Mutating a minibinder against sulfhydryl oxidase

The target is a sulfhydryl oxidase from Dinophyceae.

Target sequence: MSASLQTSNETTDICGAQWLLLWTTAAYSPEVPNRDEKEALETFFHKFQDLCRDGPYAHGYSRAVKEHGPPPVTSRRELMLWLCTAENRCLKAAGLATNRCRYFDLMSRWRYADGYL

Starting binder sequence: SKEEEVKIQITKAVAKLLVLFADSLTEEEREKFVRKAGEHLEIIGPGKRKQLIKDLREEKEDQPPEQQKIVEKQIKILEAM

Predicted starting complex, target first:
């Protein structure tokens, strides 16, 4: 089982759903997005940056954005590696094990796997 | 509820991404994307989906023709859910 900030599978847990949404969107984004796709990705990652407002993991992603700027949308590779780094900072702050940020492992987990986790 | 409103916003956004990413995704990949991101898409009831479609049709009327085409495709995706 991979480490994840999603700690509940009630499907109503907005904090876990936020990270699942961000990962899934990044993994299915184009390898090298064109201008319109880049704009859509920027809008998406901005709009859904702070869904998790309460609980022990509140504001985790939005803090990473404040500290390091918004995720790069130049390529899927850069976007996914950035997202992995952002999640690791949140995992570390929560006292949880972090993940290796290897692009092909991330693609295997978030795009090519058939399951939700 | 707050959670339902978030689900509506996610549904709207994922449908738009499906339109914009269409040339980069196979049919199988689109289905996986919807399933994985759209746990919330499949949960919103038909009443909420119908209201979302109505709102999109109203918003569309003030947009340039190129944006209107994207919104029409977005609506078709929502209708097929």
């Amino acid at each position: 089982m991979s480490a994840s900030l999603q700690t509940s599978n009630e499907t109503t847990d907005i904090c876990g759903a936020q990270w699942l949404l961000l990962w899934t969107t990044a993994a299915y984004s184009p390898e090298v997005p064109n201008r319109d796709e880049k704009e859509a990705l920027e809008t998406f990652f901005h709009k859904f940056q702070d869904l998790c407002r309460d609980g022990p993991y509140a504001h985790g992603y939005s803090r990473a954005v404040k500290e390091h700027g918004p995720p790069p949308v130049t390529s899927r590779r850069e976007l996914m590696l950035w997202l992995c780094t952002a999640e690791n900072r949140c995992l570390k702050a929560a006292g949880l094990a972090t993940n290796r940020c290897r692009y092909f492992d991330l693609m295997s987990r978030w795009r090519y796997a058939d399951g939700y986790l | 509820s707050k959670e339902e409103e978030v689900k509506i916003q996610i549904t709207k956004a994922v449908a738009k991404l499906l339109v914009l990413f269409a040339d980069s995704l196979t049919e199988e990949e689109r289905e996986k994307f919807v399933r994985k991101a759209g746990e919330h898409l499949e949960i919103i009831g038909p009443g909420k989906r119908k209201q979302l479609i109505k709102d999109l049709r109203e918003e569309k009327e003030d947009q340039p023709p190129e944006q209107q085409k994207i919104v029409e495709k977005q609506i078709k995706i929502l209708e097929a859910m």

Every structure and every effect on binding here is a computed prediction, not a measurement.

1. Problem: Assume the binder receives Q9K and L25F. Its Q9 only grazes target K47, and L25 grazes target Y28 and R111. Is binding predicted to drop? Solution: Yes, sharply. No reliable bound arrangement emerges, so contacts cannot explain the drop, and neither mutation can be singled out.

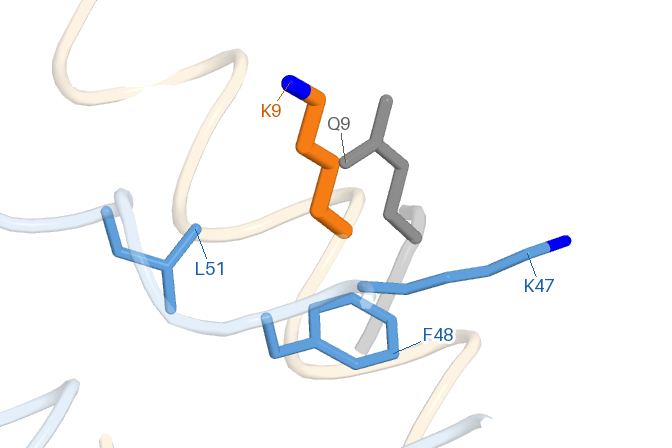
Q9K near target K47, F48 and L51, with the old side chain gray, the new one orange and target residues blue. In every panel, a dashed line is a polar contact in that particular model; the description keeps to bonds found in a majority of the models.

2. Problem: Binder L17, in helix 1, rests against target A40 and F44. Would the L17F variant bind better or worse than the running best, still the starting design? Solution: Far worse, by prediction, with no dependable placement on the target. The ring may be too bulky here.

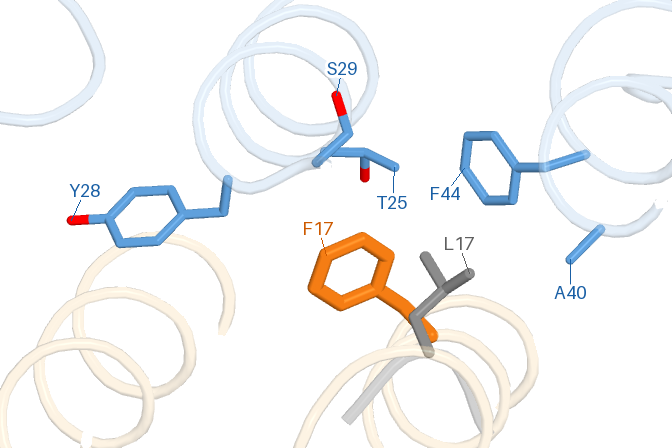
L17F near target Y28, A40 and F44.

3. Problem: Binder E3, early in helix 1, has no stable target contact. Statement: E3M would impair recognition. True? Solution: Not true; predicted recognition improves greatly, and this variant becomes the running best. M3 lies against target L51 and R53, probably extending the interface with a flexible, nonpolar side chain.

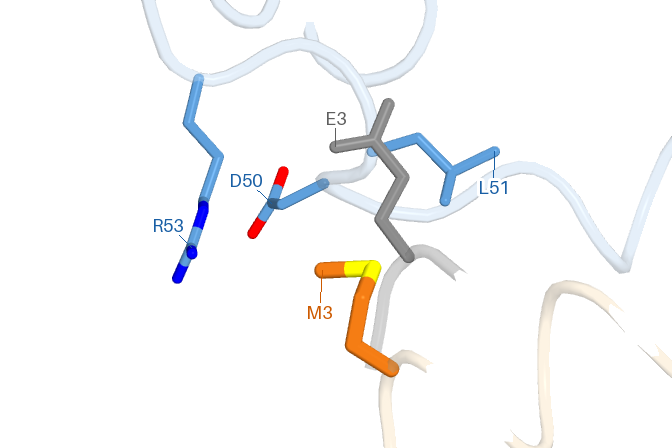
E3M near target L51 and R53, with the old binder overlaid on the new pose.

4. Problem: Assume K36R and L41R enter binder helix 2, where K36 touches target T24 and L41 touches target L21. Is binding predicted to drop? Solution: Yes, steeply. R36 hydrogen-bonds to the backbone of target W110 and meets Y116, but R41 finds no lasting partner. Losing leucine's nonpolar contact may outweigh the new bond, though neither mutation is tested alone.

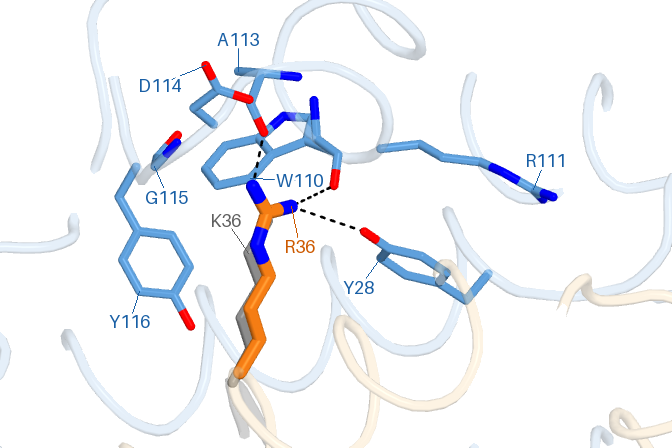
K36R near target W110, R111 and Y116.

5. Problem: Binder Q9 now leans on target K47. Would the Q9L variant bind better or worse than the running best? Solution: Much worse, as modelled. L9 meets target F48 instead, the binder shifts, and its M3 leaves target L51 and R53. Leucine may favor a nonpolar neighbor at the expense of the overall fit.

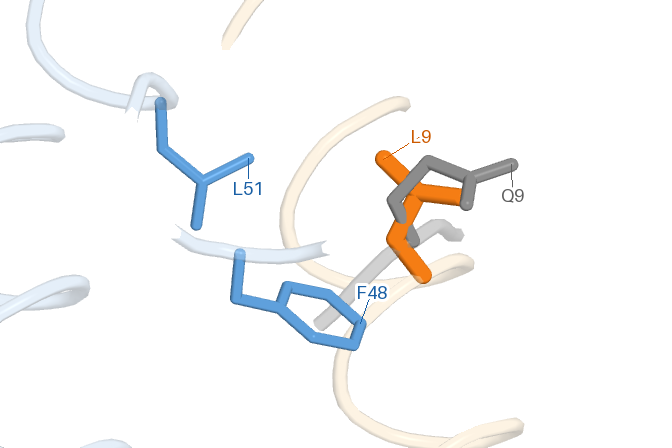
Q9L near target F48 and L51, with the old binder overlaid on the new pose.

6. Problem: Binder F21 contacts target Y28, S29, P30, E37 and L41, while binder I44 contacts target A17, L21 and L51. Statement: F21V with I44W would impair recognition. True? Solution: Not true; predicted recognition stays about level, and the running best stands. V21 keeps only target P30 and E37, while W44 spans target Q18, L21, F48, Q49 and L51. A gain at one site may offset a loss at the other.

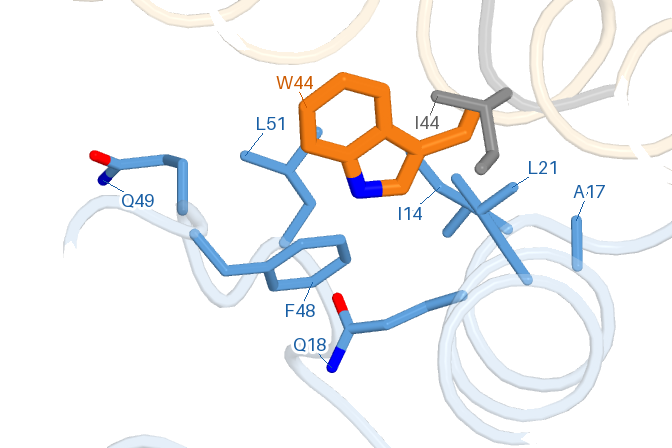
I44W near target Q18, L21, F48 and L51.

7. Problem: Assume K7N is introduced in helix 1, where binder K7 lies against target L51. Is binding predicted to drop? Solution: Yes, by a wide margin. N7 holds no steady contact, and binder V14 and L41 both lose target L21. Lysine's long carbon chain probably offers a reach that asparagine lacks.

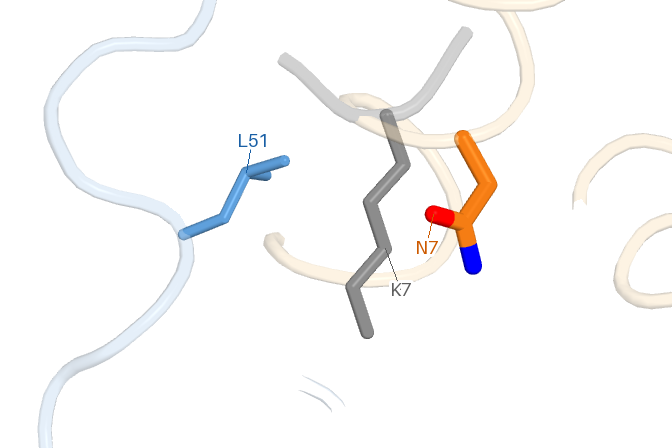
K7N beside target L51.

8. Problem: Binder Q9 touches target K47, and binder I10 touches target K47, F48 and L51. Would the variant with Q9E and I10D bind better or worse than the running best? Solution: The prediction is far worse. E9 only brushes K47, while D10 keeps K47 and F48 but loses L51. A charge beside nonpolar residues is probably costly, although either mutation could contribute.

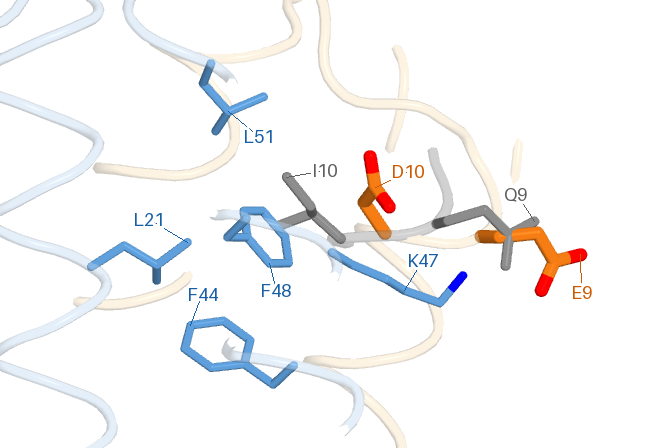
I10D and Q9E near target K47, F48 and L51.

9. Problem: Binder F33, in helix 2, sits against target T24, T25 and Y28. Statement: F33W would impair recognition. True? Solution: True; predicted recognition suffers greatly. W33 retains T25 and Y28 but loses T24. The larger ring may fit poorly in this particular design, though so small a contact change hardly explains the size of the drop.

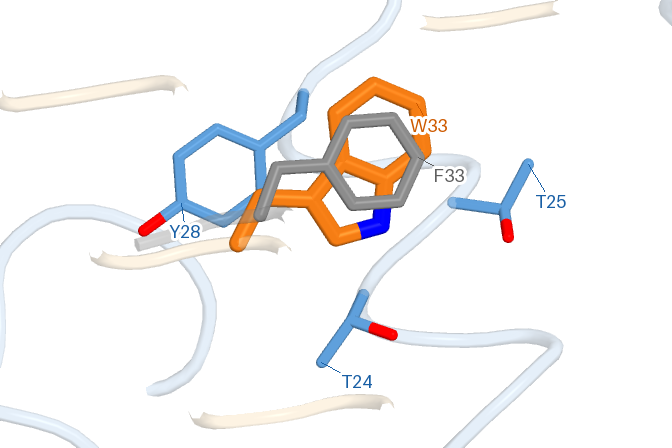
F33W near target T24, T25 and Y28.

10. Problem: Assume the binder receives F21M and I44V. Its F21 covers the target patch around Y28 and P30, and I44 meets target A17, L21 and L51. Is binding predicted to drop? Solution: Yes, heavily. M21 keeps only P30, and V44 has no stable partner. Both sites lose packing, plausibly leaving neither able to compensate for the other.

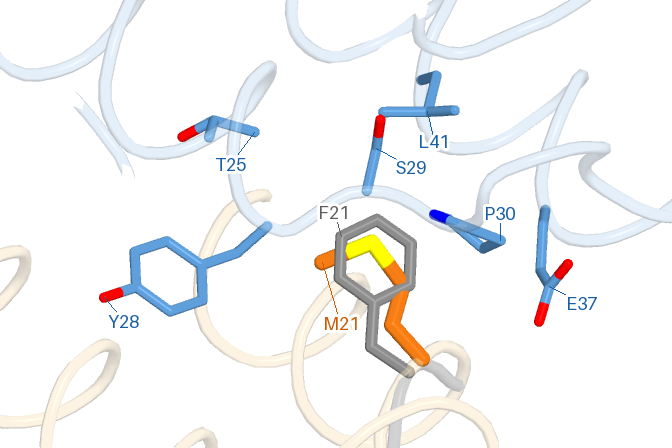
F21M near target Y28, P30, E37 and L41.

11. Problem: Binder A13 touches target F44, and binder H40 touches target L20 and L21. Would the variant with A13F and H40R bind better or worse than the running best? Solution: Worse, as computed. F13 reaches target T43, F44, K47 and F48, and R40 meets target A17 and L20. The binder shifts, however, and its M3 loses target L51 and R53. Added bulk at either site may displace it.

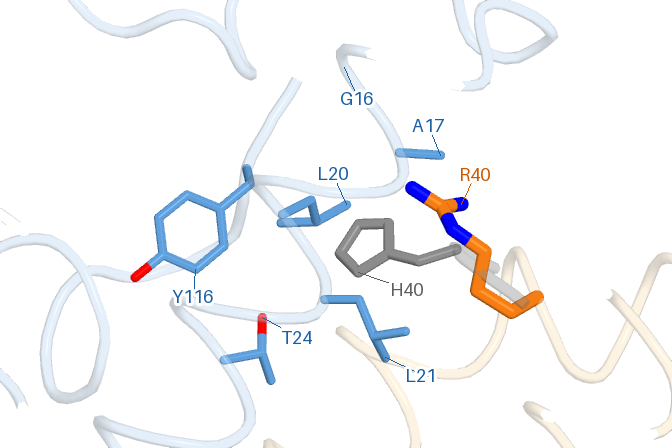
H40R near target A17, L20 and L21.

12. Problem: In the running best, which carries E3M, binder L17 contacts target A40, L41 and F44. Statement: L17F would impair recognition here. True? Solution: True; the predicted loss is large. F17 keeps target L41 but trades A40 and F44 for Y28 and S29, again suggesting that the ring cannot settle where leucine does.

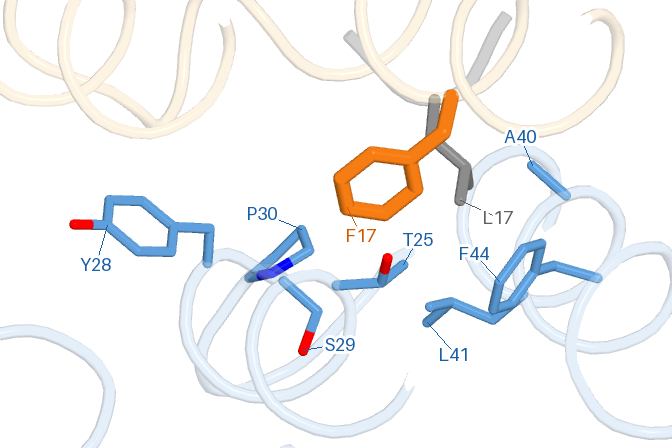
L17F near target Y28, S29, L41 and F44.

13. Problem: Assume K16Q and F21K enter binder helix 1. K16 skims target A40, while F21 contacts target Y28, S29, P30, E37 and L41. Is binding predicted to drop? Solution: Yes, severely, and no trustworthy complex emerges. Lysine may be a poor substitute for a ring on this partly nonpolar patch, but its effect cannot be separated from that of K16Q.

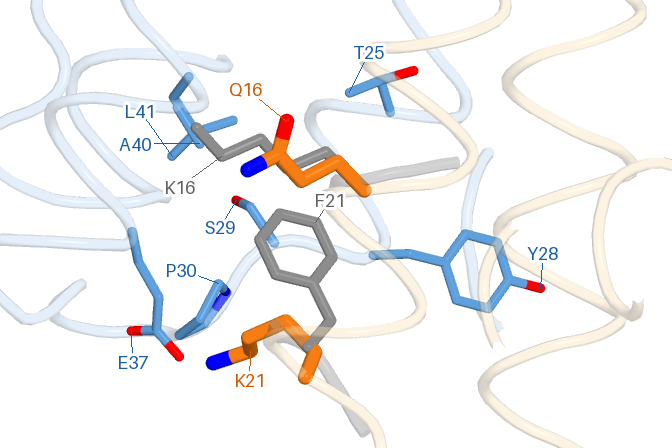
F21K and K16Q near target Y28, P30 and A40, with the variant overlaid on the earlier design's pose.

14. Problem: Binder L17 nestles against target A40, L41 and F44, and binder K36 against target T24. Would the variant with L17V and K36I bind better or worse than the running best? Solution: Far worse, by prediction, with no reliable arrangement to inspect. Both replacements are shorter and beta-branched, which could reduce their reach or destabilize the helices.

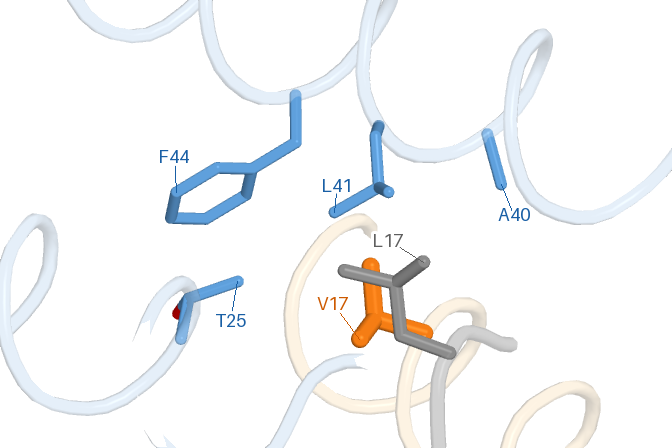
L17V near target A40, L41 and F44.

15. Problem: Binder I44 contacts target A17, L21 and L51, while binder Q67, in helix 4, has no steady target contact. Statement: I44L with Q67M would impair recognition. True? Solution: Not true; predicted recognition improves, and both mutations join the running best. L44 touches A17 and L51, and M67 still has no partner. Binder E39 gains a hydrogen bond to target Y116, and binder H40 reaches target T24. Leucine may seat helix 2 better, though an indirect effect of Q67M remains possible.

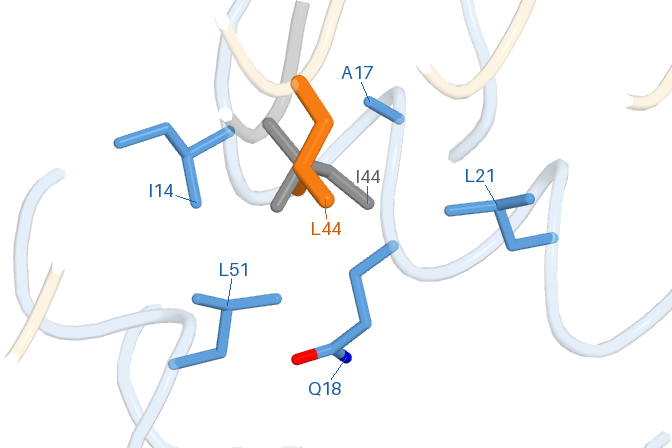
I44L near target A17, L21 and L51.

16. Problem: Assume F33W enters this new running best, where binder F33 still contacts target T24, T25 and Y28. Is binding predicted to drop? Solution: No, it is predicted to stay about level, and the mutation is not kept. W33 touches only Y28, and the hydrogen bond to target Y116 disappears, while binder I43 gains target D13. The contacts do not explain why tryptophan is tolerated now.

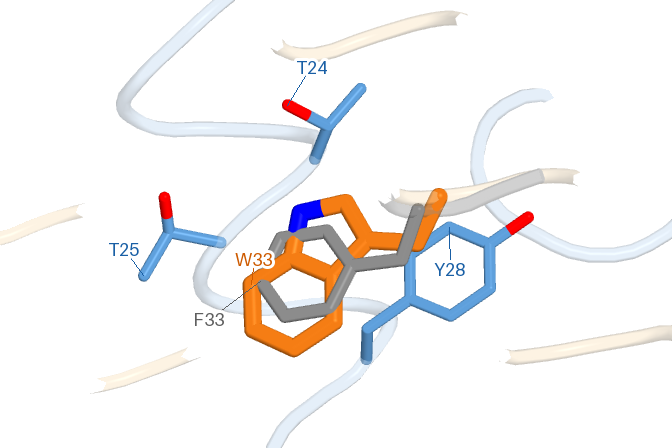
F33W beside target T24, T25 and Y28.

The overall best design carries E3M, I44L and Q67M, and is predicted to bind far better than the start, with a confidently modelled interface.

Final binder sequence: SKMEEVKIQITKAVAKLLVLFADSLTEEEREKFVRKAGEHLEILGPGKRKQLIKDLREEKEDQPPEMQKIVEKQIKILEAM

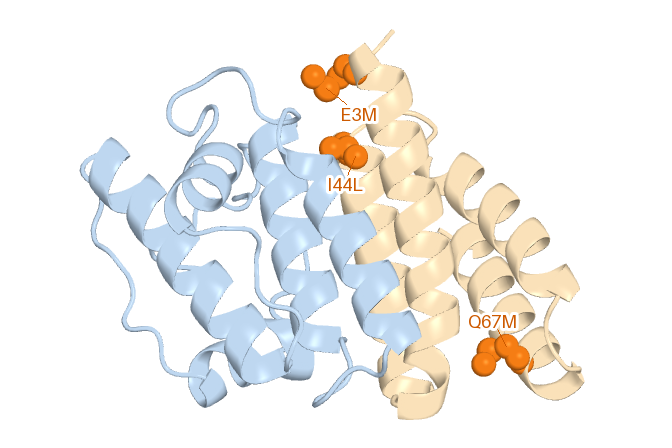
The final complex, with the target pale blue, the binder pale orange and side chains that differ from the start as orange spheres.

What does this target want from a binder? Along binder helix 1, the predictions favor a largely nonpolar face: methionine at 3 against target L51 and R53, the clearest single gain; I10 against target F48; A13, V14 and L17 against target F44; and F21 across target Y28 and P30. They also prefer lysine to asparagine at 7, and glutamine to leucine at 9.

Along binder helix 2, they favor an aromatic ring at 33 against target Y28, with leucines at 41, on target L21, and 44, on target A17 and L51. Polar contacts complete the modelled interface: binder E29 and K32, neither mutated here, form salt bridges with target R111 and D114, while binder K36, E39 and H40 hydrogen-bond to target W110, Y116 and T24, respectively.

The predictions disfavor phenylalanine at binder position 17, and tryptophan at 33 is neutral at best. Charges at 10, 21 or 41, valine at 17 or 44, and added bulk at 13 or 40 also look risky, though that evidence comes only from paired mutations.